# Reshaping an antibody Fv against a HicB-like antitoxin

The target is a HicB-like antitoxin domain-containing protein from Secundilactobacillus malefermentans.

Target sequence: MQNDMVSYPAVLTPLENDHFLISFPDIPGAFATAPCLSDAFSLAVDTLGSALLDRPNLPLPSDPPKNQFGPDGSLTILISVDLTHVA

Starting Fv, with heavy chain (HC) and light chain (LC) each numbered sequentially: VH: EVQLVQSGAEVKKPGSSVKVSCKASGYTFTEYLMNWVRQAPGQGLEWMGEIQPALGETFYAQKFQGRVTITADKSTSTAYMELSSLRSEDTAVYYCARIDLRYYPYRGLDYWGQGTTVTVSS VL: DIQMTQSPSSLSASVGDRVTITCRISENIRYALAWYQQKPGKAPKLLIYAADNLADGVPSRFSGSGSGTDFTLTISSLQPEDFATYYCQHKYGYTLTFGQGTKLEIK

Predicted starting complex, target first:
Amino acid sequence: MQNDMVSYPAVLTPLENDHFLISFPDIPGAFATAPCLSDAFSLAVDTLGSALLDRPNLPLPSDPPKNQFGPDGSLTILISVDLTHVA
Amino acid sequence: EVQLVQSGAEVKKPGSSVKVSCKASGYTFTEYLMNWVRQAPGQGLEWMGEIQPALGETFYAQKFQGRVTITADKSTSTAYMELSSLRSEDTAVYYCARIDLRYYPYRGLDYWGQGTTVTVSS
Amino acid sequence: DIQMTQSPSSLSASVGDRVTITCRISENIRYALAWYQQKPGKAPKLLIYAADNLADGVPSRFSGSGSGTDFTLTISSLQPEDFATYYCQHKYGYTLTFGQGTKLEIK
Repeated sequence: MQNDMVSYPAVLTPLENDHFLISFPDIPGAFATAPCLSDAFSLAVDTLGSALLDRPNLPLPSDPPKNQFGPDGSLTILISVDLTHVA
Repeated sequence: EVQLVQSGAEVKKPGSSVKVSCKASGYTFTEYLMNWVRQAPGQGLEWMGEIQPALGETFYAQKFQGRVTITADKSTSTAYMELSSLRSEDTAVYYCARIDLRYYPYRGLDYWGQGTTVTVSS
Repeated sequence: DIQMTQSPSSLSASVGDRVTITCRISENIRYALAWYQQKPGKAPKLLIYAADNLADGVPSRFSGSGSGTDFTLTISSLQPEDFATYYCQHKYGYTLTFGQGTKLEIK
């Protein structure tokens, strides 16, 4: 059985108020904020799932960068969602 | 208290450019998307584009692509919209308005600036 | 291209009437729809977000309903201050689109 998992890089960017901006380079306009890093992972999954439901076609995912840490203090992680459970 | 205060009215000639400012206060500027919406006299609302101020990432309506530039200055919590190659059809009130950047649930444009009248005439 | 049709384009009603305004979208947008009120010379004001959530400070006589492609704004008992133009607005991806507006006149 072929699984329906799709994965996209998410970028977690620290903000001035110690919150994190969550963004998806391959999914324009898919944002969220989280008050701490531990909340950021689950919010990223929810944001990705919601944003994919609004698309007629899935965008082609980028490969994550070799260095997860950006010069601005950002962190890039892979976020996966099971399309059979998005609804 | 959330406020969006826009620059004053402009009178412009065809072919010139206009730059409207929108100074935000009372909230964390980088946690909201800033949008620009215009309304020609007697007409409906027309979305022009938006910016995520923390990243400087912009999205434009196709109609305005190539003529509009939206920018943000995080240090002053101010967004800007510049529209070039002005025509008489660009005569309108220009609004800034914010959206909570959280993608879901959609929260709409919850606060609007007072509007900036731009008149393009020969 | 997502098409958005708001109806009626105008209507007249009396104080105390129940009025409904409809917004139809050519694509399933789930709940990504908002309603705005605009009085002459003023900026629009958010009434309803995410199809059926009342914005802060908005009187409870306003309500929203619908999902997918068909959405309504209802004013349960029309008041004199409700004379205005009403807009629906959706977000699809990063693109925002407004309906053409409904002008509500009080008899």

Every structure and every effect on binding described here comes from computation, not experiment.

Design 1. Carrying HC T30I + HC Q52F, the predicted complex appears far less stable than the starting one. In the starting design, HC T30 (CDR-H1) hydrogen-bonds to target E16, and HC Q52 (CDR-H2) lies against target L21 and F31. Isoleucine lacks the hydroxyl for that bond, and phenylalanine may crowd its neighbors, but the variant has no reliable placement to confirm either idea. The starting design remains the incumbent.

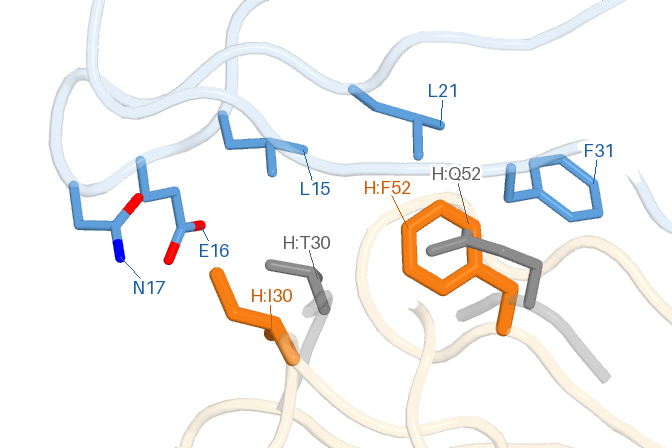
HC Q52F and HC T30I near target E16, L21 and F31, with old side chains gray, new ones orange and target residues blue. Throughout, dashed lines are the polar contacts of just the one model drawn; a bond that most other predictions lack is treated as absent in the text.

Design 2. In this model, HC T28G + LC Y92G appears to leave the antibody worse at binding. HC T28 only grazes target N17, whereas LC Y92 (CDR-L3) rests on target D54 and hydrogen-bonds to its backbone. Neither glycine holds a contact, and HC Y104 also leaves target S50. Losing the tyrosine is the likelier cost, and the pair is dropped.

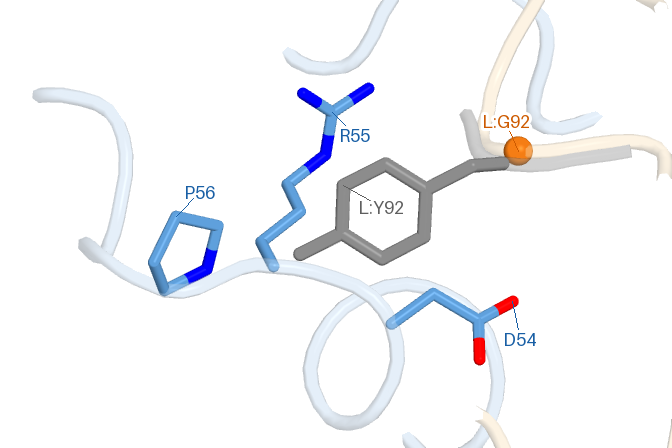
LC Y92G beside target D54, R55 and P56.

Design 3. All told, the HC Y32H + LC G93L variant is predicted to bind more strongly. Neither original residue touches the target consistently. HC H32 merely brushes target T33, but LC L93 reaches target I27, A51 and R55, spanning loop and helix. LC Y94 also picks up target G29, and HC Y106 bonds to the backbone of target F31. The leucine probably helps by covering nonpolar surface that glycine leaves bare, though the pairing prevents sole credit. This becomes the incumbent.

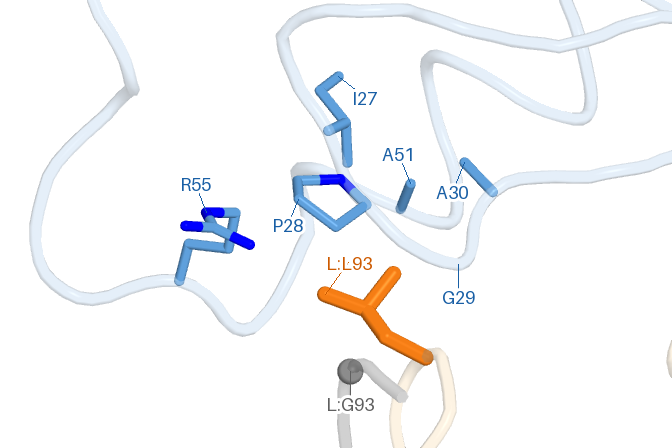
LC G93L among target I27, A51 and R55.

Design 4. I'd call HC F59S + HC R102N a loser for predicted binding. The ring of HC F59 (CDR-H2) covers target P28, G29 and F31, and the small, polar serine keeps none of this. HC 102 (CDR-H3) skims target T33 with either side chain, while HC L101 loses its packing there. The missing ring seems the main cause, and the incumbent stands.

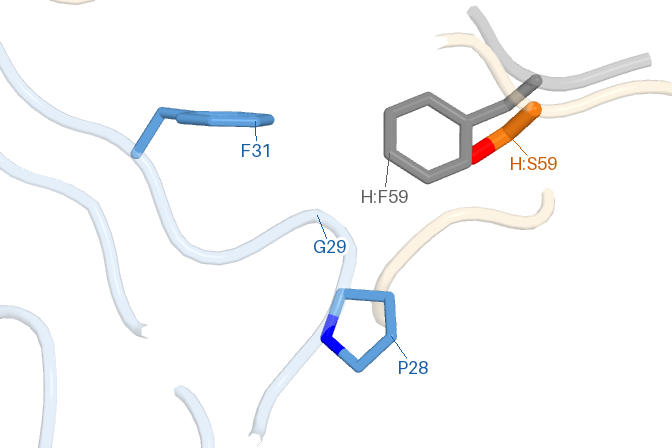
HC F59S opposite target P28, G29 and F31.

Design 5. It would seem that HC L55M + HC R102I leaves predicted affinity about where it was. HC L55 touches target L21, and the flexible methionine extends to target S23 and F31. The backbones of HC I102 and HC Y103 bond to target T33, and HC Y103 also gains target P35 and D39, but HC Y106 loses its bond to target F31. The added contacts bring no clear benefit, so neither substitution is kept.

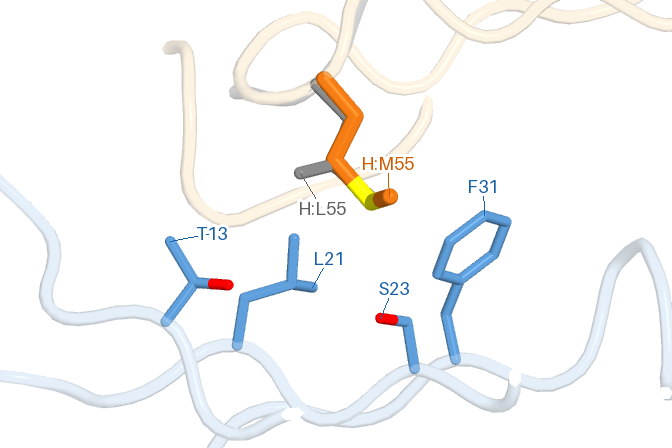
HC L55M alongside target L21, S23 and F31.

Design 6. With HC H32R + LC L93V, the modelled complex appears much less stable than the incumbent's. The arginine loses the histidine's faint touch on target T33. Valine retains target R55 but gives up target I27 and A51, suggesting that it is too short for this site. The HC Y106 bond to target F31 also disappears, as do contacts from HC E31 to target L15 and LC Y94 to target G29. The incumbent stays.

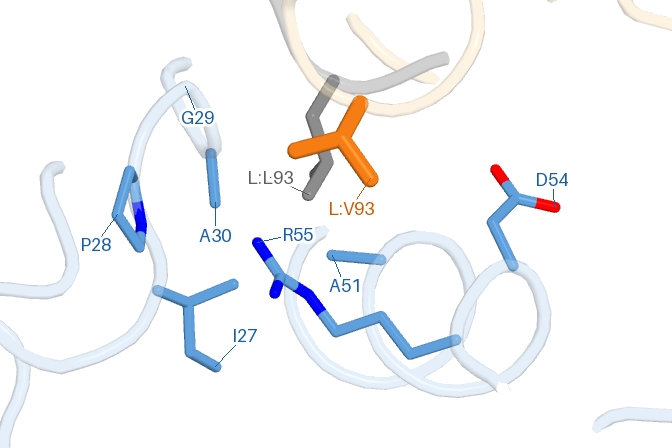
LC L93V with target I27, A51 and R55.

Design 7. HC Y104G + LC Y94T appears, in this model, to make the antibody better at binding. HC G104 abandons the tyrosine's packing and hydrogen bond with helical target S50, and LC T94 keeps target P28 but not G29. HC Y106 loses its bond too. In exchange, LC L93 spreads onto target G29 and A30, and LC Y92 bonds to the backbone of target A51. Removing the bulky rings may let CDR-L3 settle more snugly. Both substitutions enter the new incumbent.

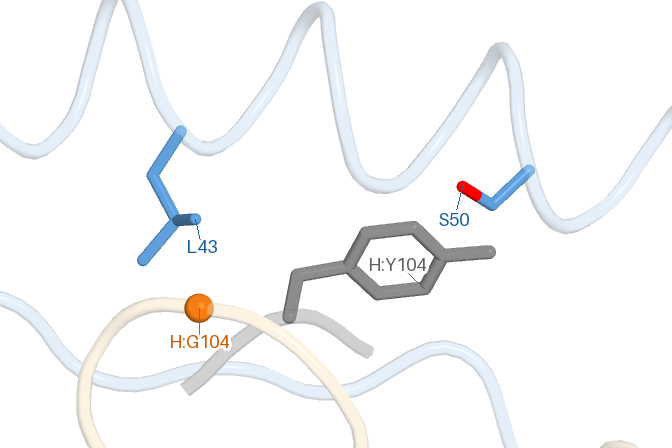
HC Y104G near target L43 and S50.

Design 8. Taken together, HC Q52Y + HC L101S is expected to bind far more weakly. In the incumbent, HC L101 lies along the target strand at F31, A32 and T33, with a backbone-to-backbone hydrogen bond to the last. HC Q52 also leans on target F31. Enlarging one side chain while shrinking the other plausibly spoils this shared fit, but the variant finds no dependable pose and is discarded.

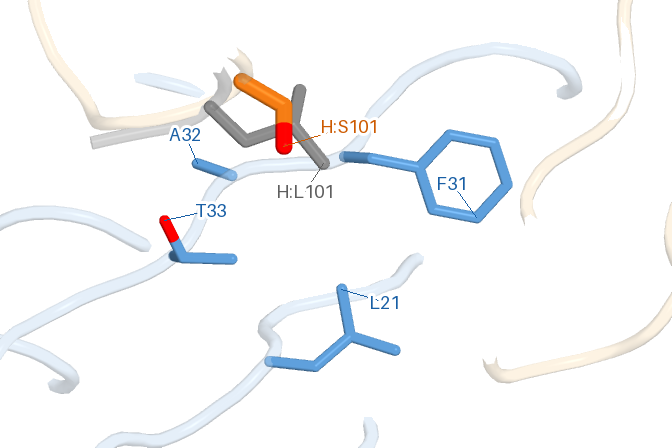
HC L101S by target F31, A32 and T33.

Design 9. I'd rate LC R30G + LC T94R a heavy loser for computed binding. LC R30 (CDR-L1) packs against target L53, and LC T94 against target P28. Glycine removes the first side chain, while arginine brings bulk and charge next to a nonpolar proline. With the variant's placement uncertain, the blame cannot be divided. The incumbent holds.

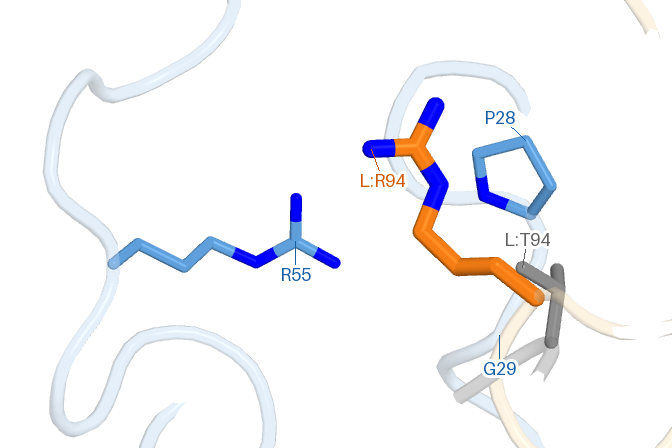
LC T94R near target P28, G29 and R55.

Design 10. It seems that HC Q52H + HC L101T leaves modelled affinity lower. Histidine preserves the glutamine's contacts with target L21 and F31. Threonine keeps the backbone bond to target T33 and adds another hydrogen bond there, but forfeits the leucine's packing along the strand. New contacts from HC L55 and HC Y103 do not make up the difference. Nonpolar coverage appears to matter more here than extra hydrogen bonding, and the pair is set aside.

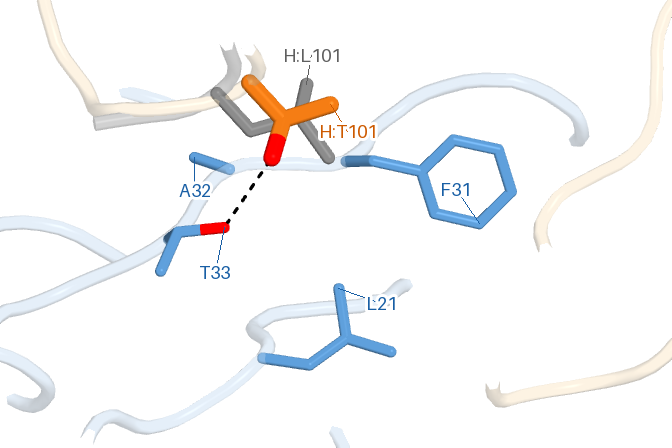
HC L101T against target F31, A32 and T33.

Design 11. Carrying HC T30S + LC R30L, the computed complex appears far less stable than the incumbent's. The antibody shifts position, losing the HC T30 bond to target E16 and the LC R30 contact with target L53. HC T28 and HC E31 also lose their bonds to target N17. Serine retains a hydroxyl and leucine could suit a nonpolar partner, so the contacts alone do not explain the shift. Neither is retained.

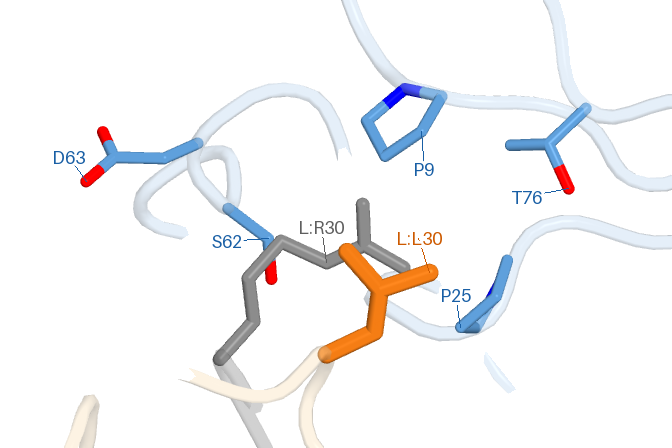
LC R30L, with the earlier binder laid onto the new pose, and target P9, P25, S62, D63 and T76.

Design 12. The model suggests that HC L101W + LC Y92A leaves the antibody worse at binding. Tryptophan bonds to the backbone of target F31 but loses the leucine's packing and its backbone bond to target T33, so more bulk does not mean more coverage. Alanine gives up the bond to target A51, and LC L93 slips off target I27. HC L55 and HC E57 gain target F31, but the incumbent stays ahead.

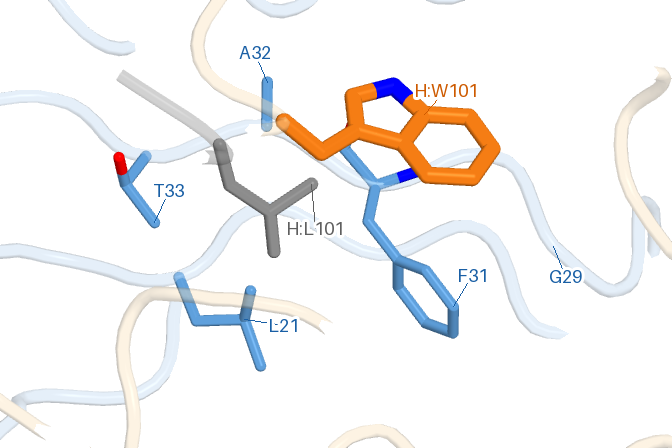
HC L101W with target F31, A32 and T33.

Design 13. Overall, the HC F59Y + LC Y92L variant is predicted to bind much as the incumbent does. HC Y59 still covers target P28 and F31, though not G29. LC L92 trades the bond to target A51 for packing on target D54. Compared with the serine, glycine and alanine tried earlier, these results suggest that both positions tolerate change if a sizable side chain remains. The incumbent is unchanged.

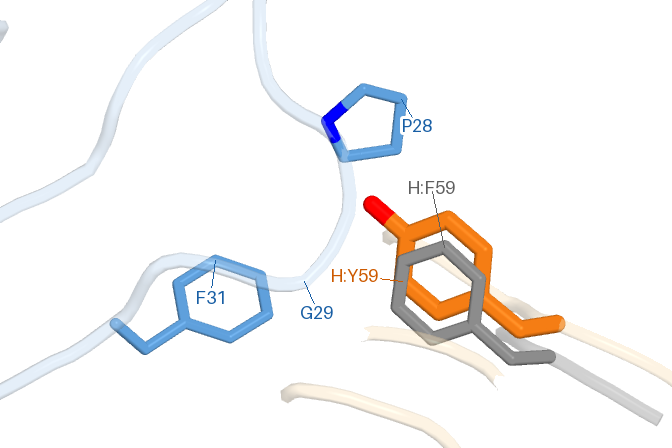
HC F59Y over target P28, G29 and F31.

Design 14. I'd count HC Q52K + HC L101V as a major loser for predicted binding. Lysine puts a charge where glutamine meets the hydrophobic target L21 and F31, and valine shortens the side chain that follows the strand from target F31 to T33. Either could be harmful, but no trustworthy pose emerges to distinguish them. Both are rejected.

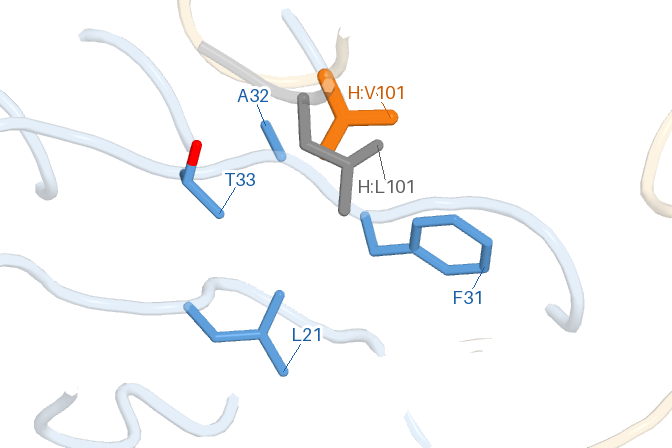
HC L101V near target L21, F31, A32 and T33.

Design 15. It would appear that HC L55P + LC L93G leaves computed affinity far lower. Proline still touches target L21, although it may strain CDR-H2. Glycine surrenders the leucine's hold on target I27, G29, A30 and A51, only grazing target D54 and R55. LC Y92 moves from target A51 to D54 and P56. Together with designs 3 and 6, this points to LC L93 as an anchor, and the incumbent keeps it.

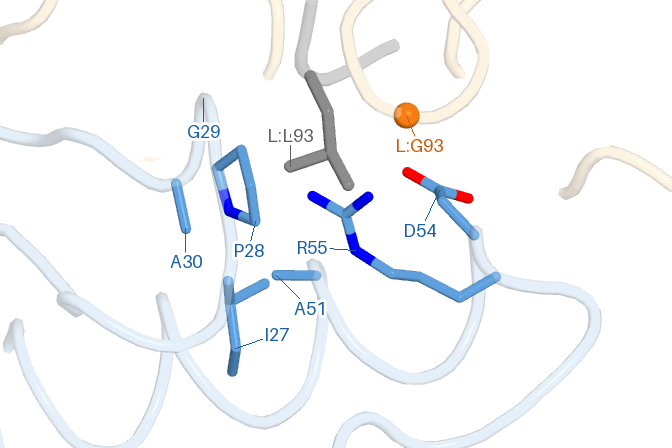
LC L93G facing target I27, G29, A30 and A51.

Design 16. With HC L101E + LC R30S, the predicted complex looks much less stable than the incumbent's. Of the leucine's strand contacts, glutamate keeps only target A32, while serine scarcely reaches the target L53 that arginine rests on. HC E31 also loses its bond to target T33. A carboxylate is probably a poor match for this largely nonpolar patch, and the pair goes no further.

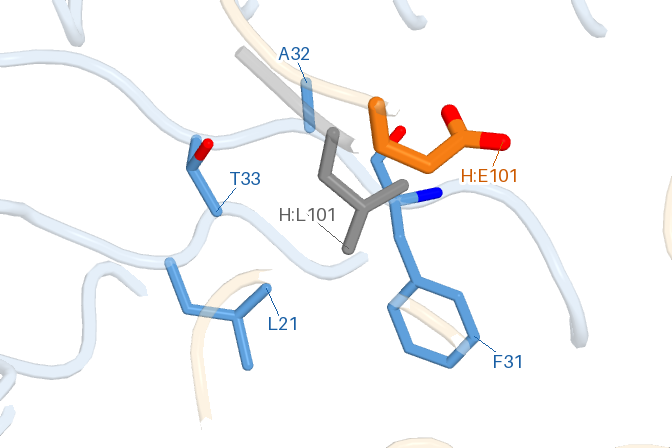
HC L101E beside target F31, A32 and T33.

Design 17. In this model, HC E31D + HC R102Y appears to leave the antibody no better or worse at binding. HC E31 packs on target L15, H19 and T33 and bonds to target N17, H19 and T33. The shorter aspartate keeps target H19 and T33 but loses L15 and N17, and HC T28 also releases target N17. HC Y102 replaces a backbone bond to target T33 with packing on target H19 and T33, perhaps offsetting those losses. The incumbent remains.

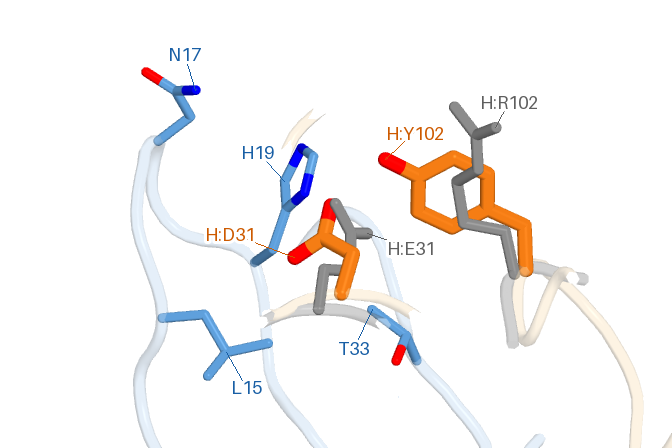
HC E31D and HC R102Y around target L15, N17, H19 and T33.

The best design overall is design 7, which carries HC Y32H + HC Y104G + LC G93L + LC Y94T. Its modelled interface is confident, and it is predicted to bind far better than the starting Fv.

Final sequence: VH: EVQLVQSGAEVKKPGSSVKVSCKASGYTFTEHLMNWVRQAPGQGLEWMGEIQPALGETFYAQKFQGRVTITADKSTSTAYMELSSLRSEDTAVYYCARIDLRYGPYRGLDYWGQGTTVTVSS VL: DIQMTQSPSSLSASVGDRVTITCRISENIRYALAWYQQKPGKAPKLLIYAADNLADGVPSRFSGSGSGTDFTLTISSLQPEDFATYYCQHKYLTTLTFGQGTKLEIK

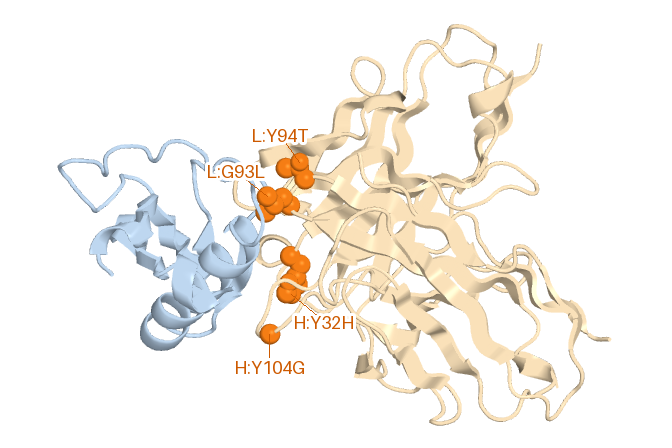
The whole final complex, with the target pale blue, the binder pale orange and side chains that differ from the start as orange spheres.

Because every design changes a pair of residues, preferences at single positions are inferences. The predictions favor nonpolar coverage of the target surface from I27 to T33: leucine at LC 93, bridging to target A51, leucine at HC 101 along the strand, and an aromatic ring at HC 59 over target P28 and F31. HC L33, HC Q52 and leucine or methionine at HC 55 complete the packing around target F31 and L21.

At the edges, the predictions favor HC T30 and an acidic HC 31 for hydrogen bonds around target E16 to H19, arginine at LC 30 against target L53, and tyrosine or leucine at LC 92. Glycine at HC 104 with threonine at LC 94 is preferred to the original tyrosines, while HC 102 appears tolerant. They argue against shrinking LC 92, LC 93 or HC 59, replacing HC L101 or LC R30, and putting bulky rings or a charge at HC 52.